Target: OsmC-like protein, from Actinomycetota (the sequence may be one domain of it): MEHHMTESAAPTTTAPETGGTGPGHRSVTLTRTSHGEFDVTNARGGTIHIGTGESDDFTPVELLLTAIAGCSAVDVDFITAKRAEPTEFTVVSEGVKTKSAEKGNHMEDLEVTFRVRFPEGPEGDKAREMLPRSIAQSRDRLCTVSRTVQLGTPITMVED
Starting minibinder: SNYNFKDEDDIFFYLLDLFVDYDEEGLSEEEIEKKLRKEAKRAGMSEDDFKEVFEIFLTLRGI

Structure prediction before any mutation:
């Protein structure tokens, strides 16, 4: 148990990275398993798989859509659950891969659709009433993923 | 500040907007909590409700 604050404590090689929740750093590692196939791990021991779309694995574009929807889905879930547990909670994230001379390859028409239902009764009515506002708050203020996409944050790529 | 709220949801989203504003201004978690507690009390939110609401805001920020 720690009762005193220290600003300068550095992470050790035996501690997981912060970044699931809390301080700002986030990290994933991709390891090639075969041609066009990768295992992805996070600092907490989670894993997923990605591929090119020739298998059932998710593609990088599908992970972008997942990140956009997932960030807002969690926001909405935490806000509305204050009133009631949902009976249905499905989010569809979609977009169109396109290209132009000015922009090159990119995604357009990104749209996130929420299908969220709550039980009948006073608590469900309150949660249902919160739903559209929670979606708007996620879209406009809360979602780190959406804001990063909208800002067009630069990407640096380096060879180690 | 305007405290003409119809229900608890109006208070919730008012405080959420303030939370995000203060966070963007760079206030520490302790400074934000202190400021929001005052606003919540003035808006008629109980201390127990405030504690629950503030934990939700911290969770949302951490994602």
């Amino acid at each position: 148990m720690e009762h005193h604050m220290t600003e300068s404590a550095a992470p050790t090689t035996t501690a997981p990275e912060t970044g699931g929740t809390g301080p700002g750093h986030r990290s994933v590692t991709l390891t090639r398993t075969s041609h066009g196939e990768f295992d992805v791990t996070n600092a907490r021991g989670g894993t997923i798989h990605i591929g090119t779309g020739e298998s059932d694995d998710f593609t990088p574009v599908e992970l972008l859509l997942t990140a956009i929807a997932g960030c807002s889905a969690v926001d909405v879930d935490f806000i509305t659950a204050k009133r009631a547990e949902p009976t249905e909670f499905t989010v569809v994230s979609e977009g169109v891969k396109t290209k132009s001379a000015e922009k090159g390859n990119h995604m357009e028409d990104l749209e996130v659709t929420f299908r969220v239902r709550f039980p009948e009764g006073p608590e469900g009515d309150k949660a249902r009433e919160m739903l559209p506002r929670s979606i708007a708050q996620s879209r406009d203020r809360l979602c780190t993923v959406s804001r990063t996409v909208q800002l067009g944050t630069p990407i640096t790529m380096v060879e180690d | 500040s305007n405290y003409n709220f119809k229900d608890e949801d109006d208070i919730f989203f008012y405080l959420l907007d303030l939370f995000v504003d203060y966070d963007e201004e760079g206030l520490s978690e302790e400074e934000i909590e202190k400021k929001l507690r005052k606003e919540a009390k003035r808006a008629g939110m109980s201390e127990d409700d405030f504690k629950e609401v503030f934990e939700i805001f911290l969770t949302l920020r951490g994602i």

Every structure here is modelled, and binding effects are judged in silico from a model's view of the interface; nothing is measured.

The first variant is D17N. In the starting design, the incumbent, binder D17 sits on helix 1, hydrogen-bonding target Q137 and forming a salt bridge with target R141. The mutation is predicted to be harmless, with computed binding essentially unchanged, and the incumbent stays. N17 still hydrogen-bonds R141 but loses the charge pairing and the Q137 contact. Binder D21 and E24 also pair with R141 in the incumbent, which may cushion the loss.

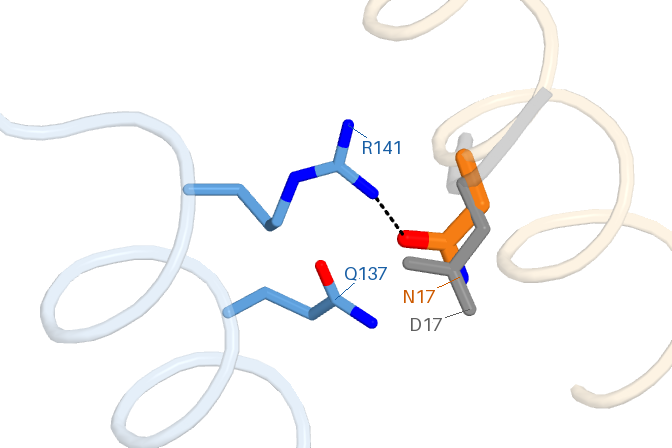
D17N in close-up, with the old side chain gray, the new one orange and target residues Q137 and R141 blue. These views use one predicted model apiece and draw its polar contacts as dashes; the description keeps to bonds found in a majority of the models.

The next variant is T59E/G62H, near the end of binder helix 3. T59 packs against target F78, while the backbone of G62 hydrogen-bonds target R26. Computed binding hardly moves, so neither mutation is kept. E59 still lies against F78, and H62 has only a marginal contact with R26, but neighboring I63 now reaches F78. That new contact may offset the weakened one.

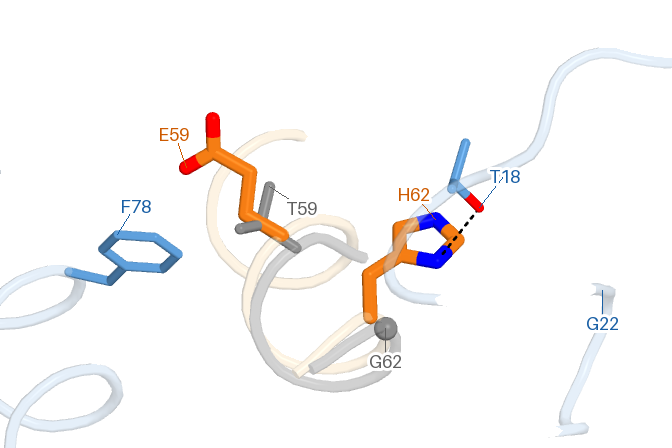
T59E and G62H in close-up, with target residues T18, G22 and F78.

T59V/I63K changes the same end of the binder. T59 again starts against target F78, and I63, the last residue, packs on target V74. Computed binding goes up, and both mutations enter the incumbent. V59 keeps the F78 contact with a more hydrophobic side chain. K63 packs along C71, V74 and D75, forms a salt bridge with D75, and hydrogen-bonds the backbone of L142. The new charge pairing is a likely contributor, though the two mutations are not separated.

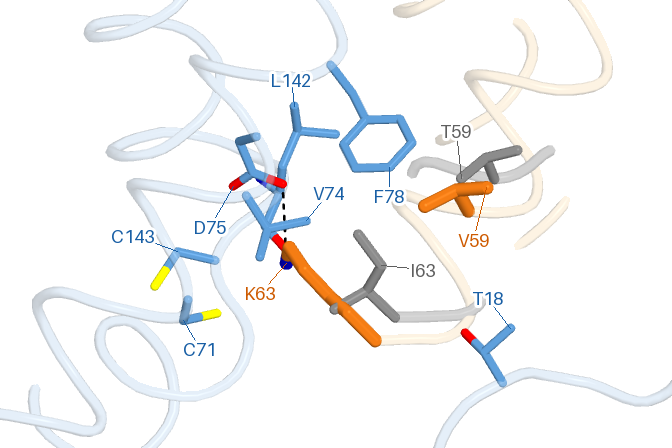
T59V and I63K in close-up, with target residues T18, C71, V74, D75, F78, L142 and C143.

In F12L/E30N, binder F12 on helix 1 starts out packed on target I79, K82 and M130, while E30 on helix 2 has no steady target contact. The pair is predicted to be harmless, and the incumbent is retained. L12 holds only M130, but binder L60 gains contacts with V74 and F78. Leucine is smaller than phenylalanine yet still hydrophobic, which probably suits this greasy patch well enough.

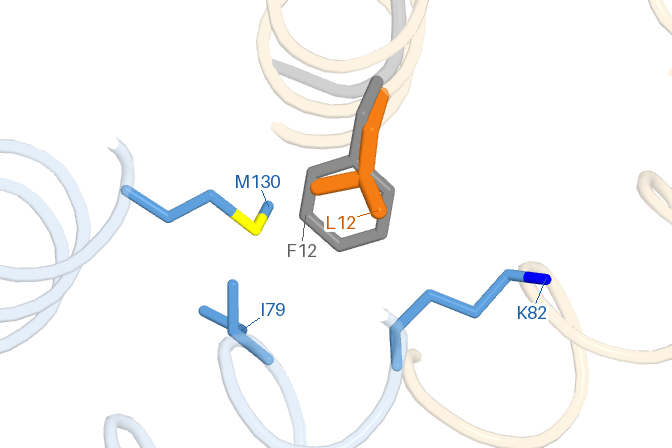
F12L in close-up, with target residues I79, K82 and M130.

F12K/L60V puts a charge at that same helix 1 position and trims a helix 3 residue. Here F12 packs on target I79, K82 and M130, and L60 on D75 and I79. Computed binding drops sharply, and the variant is discarded. K12 loses the hydrophobic contacts and places its positive charge close to target R83, a plausible source of repulsion. V60 keeps D75 and gains L142 but loses I79, so its share of the damage is unresolved.

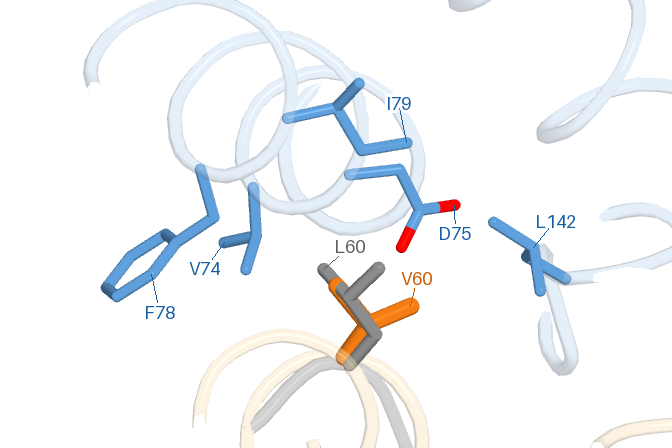
L60V in close-up, with target residues V74, D75, F78, I79 and L142.

E29H/I56Y pairs a helix 2 residue that has no steady target contact, E29, with helix 3's I56, which packs on target F78 and K82. The combination is predicted to be strongly harmful, and the incumbent stands. Y56 still touches both F78 and K82, so its own contacts do not explain the fall. Nearby, binder F12 loses M130 and V53 loses K82; the bulkier, more polar tyrosine may disturb the surrounding packing.

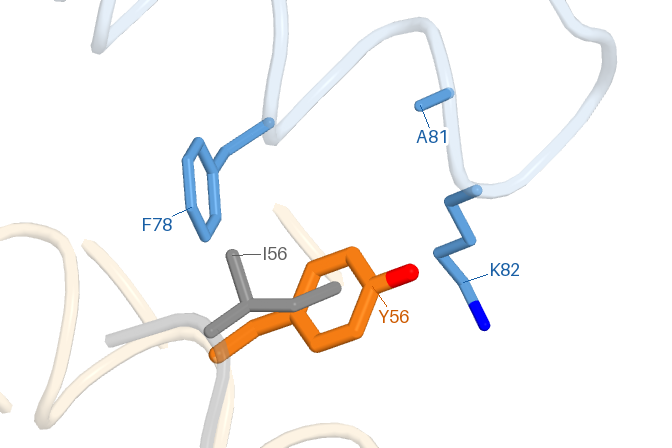
I56Y in close-up, with target residues F78, A81 and K82.

In E8F/R42E, binder E8 on helix 1 begins in a salt bridge with target R83, and R42 on helix 2 has no steady target contact. Computed binding goes up, so F8 and E42 are carried forward. F8 gives up the charge pairing but packs across both K82 and R83. A broad aromatic face can suit the long side chains of lysine and arginine, which is a reasonable explanation if F8 is responsible. E42 remains without a steady contact, but the test does not isolate either mutation.

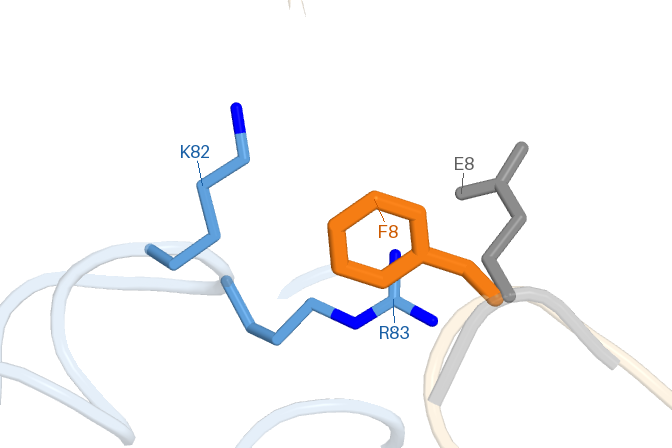
E8F in close-up, with target residues K82 and R83.

D9N changes the next residue along helix 1. D9 forms a salt bridge with target R83 and packs on M130, but it also lies close to E129, which carries the same negative charge. This single mutation is predicted to be helpful, and N9 joins the incumbent. N9 hydrogen-bonds both R83 and E129, adds a hydrogen bond to the backbone of K126, and still packs on M130. Removing the repulsion with E129 while keeping a polar side chain probably accounts for the gain.

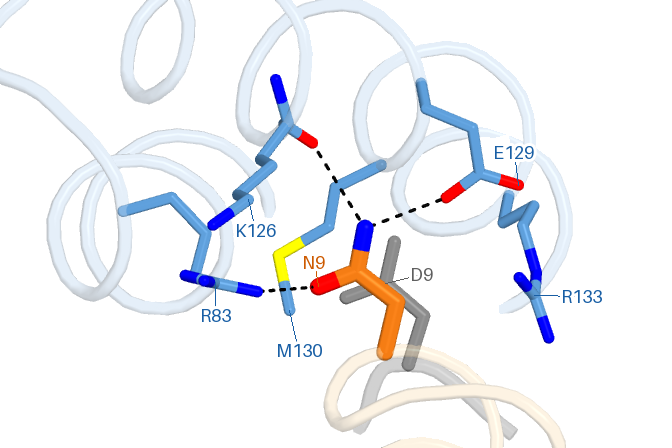
D9N in close-up, with target residues R83, K126, E129, M130 and R133.

K63Y returns to the binder's last residue. K63 packs on target C71, V74 and D75, has a salt bridge with D75, and hydrogen-bonds the backbone of L142. Computed binding goes down, and K63 is kept. Y63 hydrogen-bonds D75 and the backbone of C71 and still packs on C71 and V74, but it cannot supply a positive charge to D75. Losing that salt bridge, along with the L142 contact, is the likely cost.

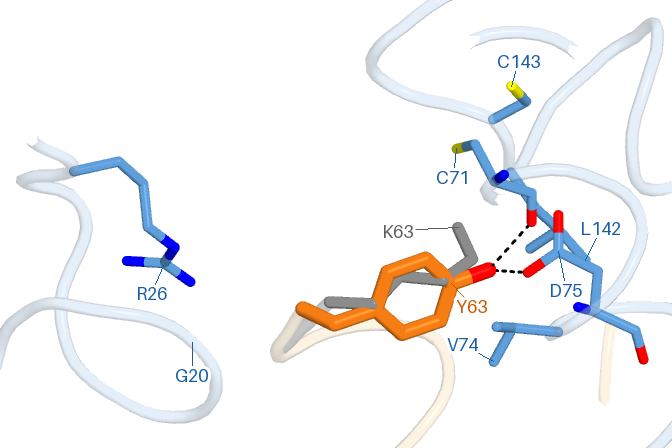
K63Y in close-up, with target residues G20, R26, C71, V74, D75, L142 and C143.

N9L tests a hydrophobic side chain where N9 hydrogen-bonds target R83, E129 and the backbone of K126 while packing on M130. The mutation is predicted to be severely harmful, and the incumbent is unchanged. L9 packs on E129 and M130 but can make none of the side-chain hydrogen bonds. Binder F5 picks up contacts with R83, K126 and E129, evidently without compensating. Leucine probably leaves the polar groups here unsatisfied.

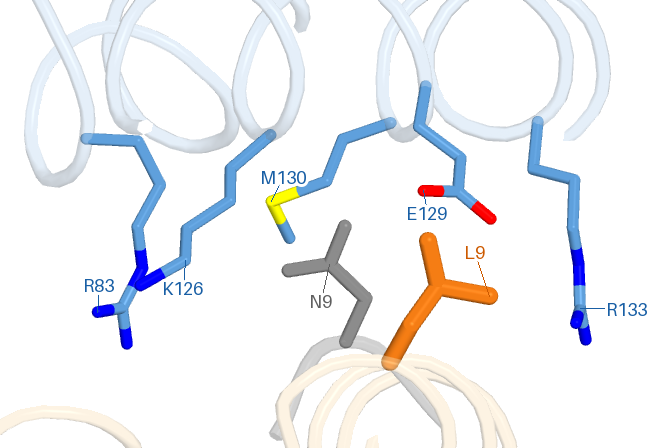
N9L in close-up, with target residues R83, K126, E129, M130 and R133.

F13R/L60N makes two hydrophobic positions polar. Binder F13 on helix 1 packs on target I79, M130, R133, S134 and Q137; L60 on helix 3 packs on D75 and I79. Computed binding collapses, and neither mutation is accepted. The model no longer places the binder with confidence, so there are no new contacts to interpret. Adding a positive charge near R133 and removing greasy surface are both plausible causes, but the pair does not separate them.

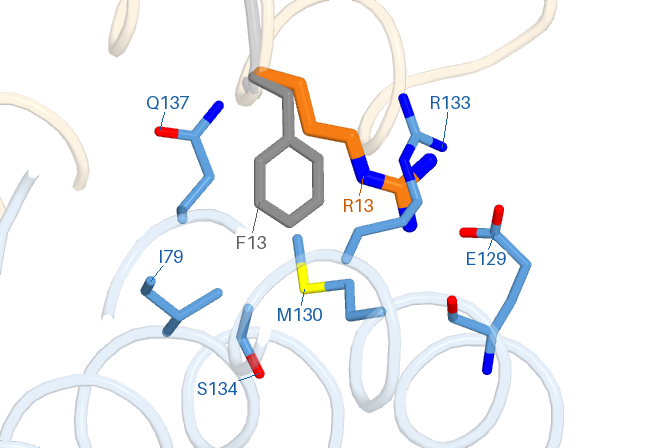
F13R in close-up, the variant laid onto the earlier design's pose, with target residues I79, E129, M130, R133, S134 and Q137.

K51Q alters a helix 3 residue, K51, that has no steady target contact. Computed binding stays level, and the incumbent remains in place. Q51 makes no steady contact either, so losing the lysine's charge appears to matter little at this position.

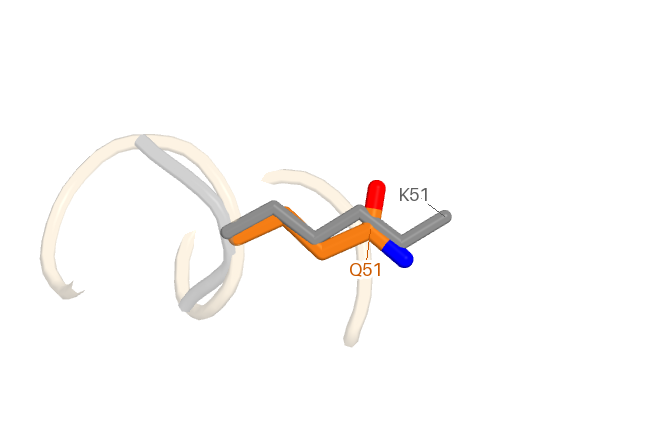
K51Q in close-up, with no target residue close enough to be drawn.

L16A/I56V shortens two hydrophobic side chains. L16 on helix 1 packs on target Q137 and L142, and I56 on helix 3 packs on F78 and K82. The double mutation is predicted to be harmful, and both original residues stay. A16 retains only a trace of contact with Q137, while V56 keeps F78 but loses K82. Binder L60 gains V74 and F78, yet F13 loses Q137. Reduced hydrophobic bulk is the likely problem, with the blame shared or unassigned.

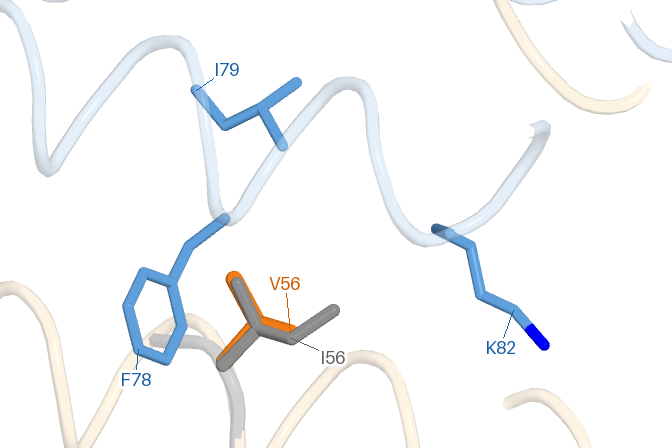
I56V in close-up, with target residues F78, I79 and K82.

F8W/L60I swaps like for like. F8 packs on target K82 and R83, and L60 on D75 and I79. The change is predicted to be harmless, giving no reason to replace the incumbent. W8 covers the same two residues, and I60 keeps its contacts and adds L142. Both positions preserve their hydrophobic character, consistent with the flat result.

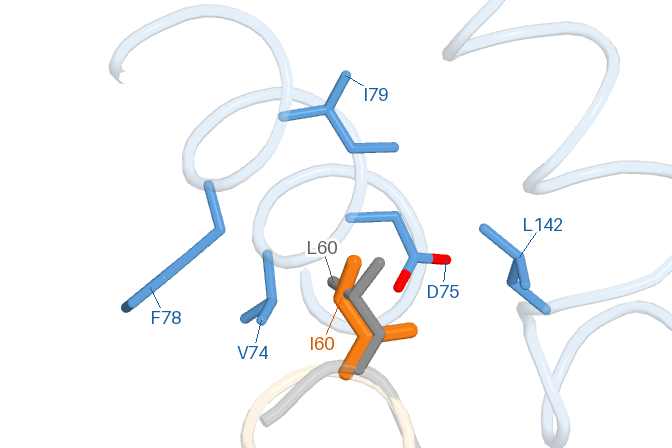
L60I in close-up, with target residues V74, D75, F78, I79 and L142.

F13N tests position 13 alone, where F13 packs on target I79, M130, R133, S134 and Q137. Computed binding falls steeply, and F13 stays. N13 packs only on R133, and new contacts from binder L60 to V74 and F78 do not rescue the variant. A small polar side chain probably cannot replace the broad aromatic surface.

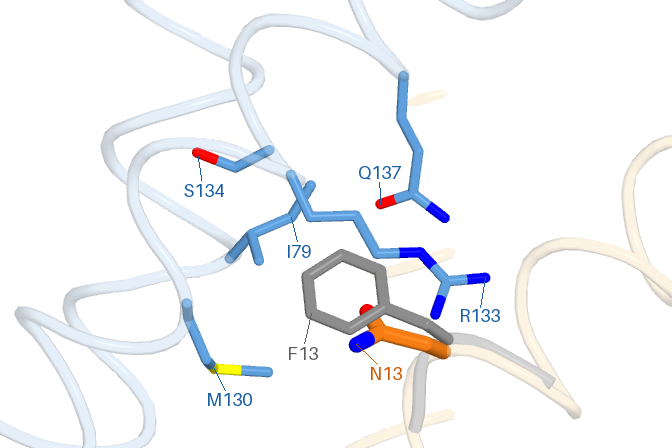
F13N in close-up, with target residues I79, M130, R133, S134 and Q137.

R61A removes a large charged side chain from helix 3, though R61 has no steady target contact. The mutation is predicted to be harmless, and the incumbent does not change. A61 is equally uninvolved, which fits the result.

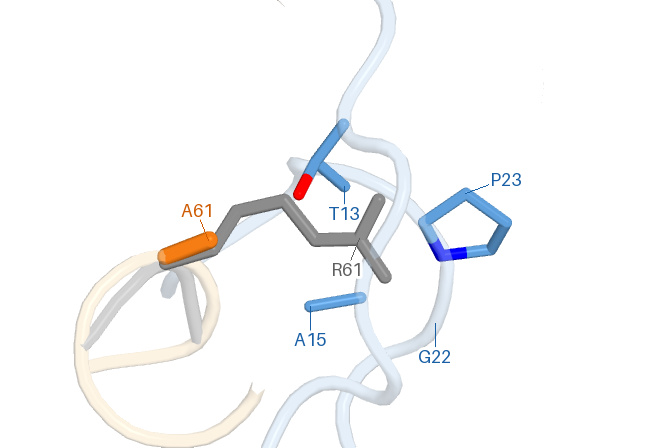
R61A in close-up, with target residues T13, A15, G22 and P23.

E52D shortens an acidic residue on helix 3. E52 packs on target K82 and forms a salt bridge with it. Computed binding is about the same, so E52 remains. D52 loses the packing but keeps the salt bridge, suggesting that the negative charge matters more than the extra length.

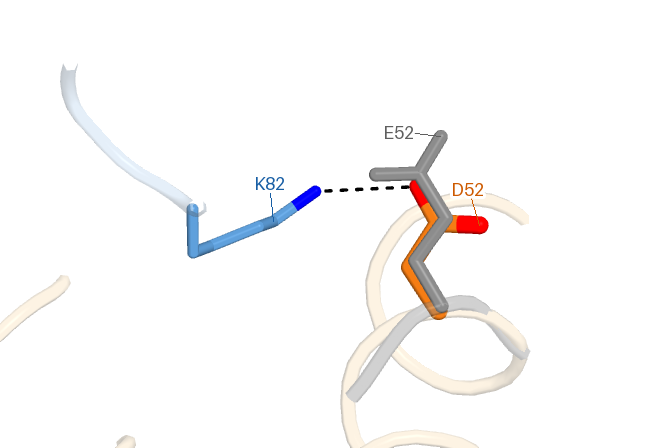
E52D in close-up, with target residue K82.

I56F/L60I changes two hydrophobic residues on helix 3. I56 packs on target F78 and K82, and L60 on D75 and I79. Computed binding drops heavily, and the variant is rejected. F56 keeps K82 but loses F78; I60 keeps I79, gains F78 and L142, and loses D75. Since L60I is tolerated alongside F8W, the larger ring at position 56 is the likelier culprit, though it is not tested alone.

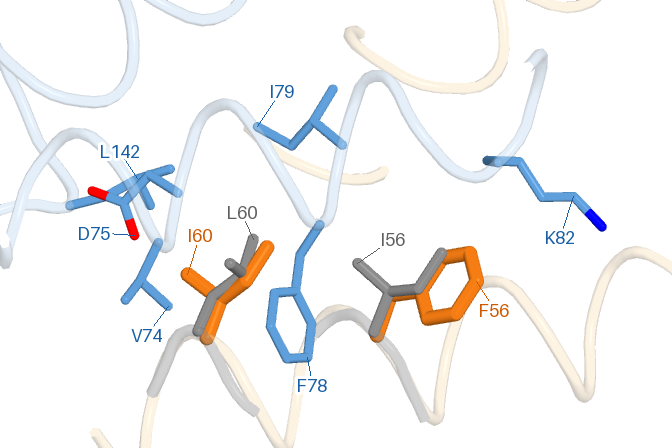
I56F and L60I in close-up, with target residues V74, D75, F78, I79, K82 and L142.

The incumbent after the last variant is the best design overall, carrying E8F, D9N, R42E, T59V and I63K. Its computed binding is far better than that of the starting design.

Final minibinder: SNYNFKDFNDIFFYLLDLFVDYDEEGLSEEEIEKKLRKEAKEAGMSEDDFKEVFEIFLVLRGK

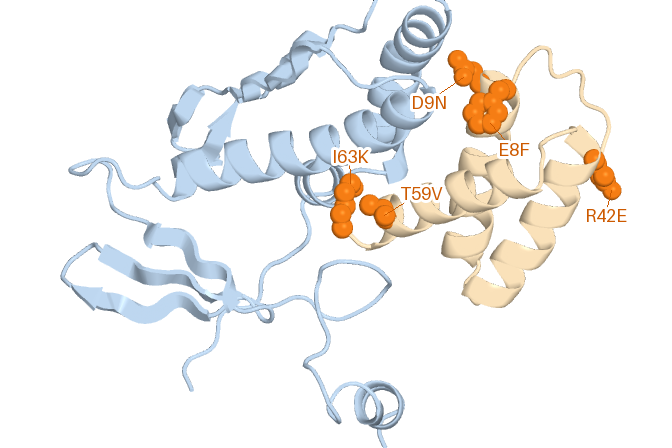
The whole final complex, with the target pale blue, the binder pale orange and the side chains that differ from the start as orange spheres.

The predictions favor a binder that presents a hydrophobic helix 1 face to this target. F13 is the clearest requirement: asparagine alone is strongly harmful there, and arginine fails in a pair. Position 12 appears to accept leucine, whereas lysine appears in a sharply worse pair. L16 probably needs its bulk, but alanine is tested only alongside I56V.

Beside that face, position 9 wants a neutral, polar side chain that can hydrogen-bond R83, E129 and the backbone of K126. Asparagine outperforms both aspartate and leucine in single changes. At position 8, an aromatic residue over K82 and R83 looks favorable, with phenylalanine and tryptophan predicted to be similar.

On helix 3, isoleucine at position 56 is the safest choice: valine, tyrosine and phenylalanine all appear in worse pairs. Position 60 seems to tolerate leucine or isoleucine, while V59 comes with a gain shared with K63. At the binder's end, a lysine facing D75 is favored over tyrosine. Acidic residues suit the basic K82, R133 and R141, although D17N and E52D show that individual pairings can be softened. What to avoid is polar substitution at F13, positive charge near R83 or R133, and purely greasy side chains where N9 makes its hydrogen bonds.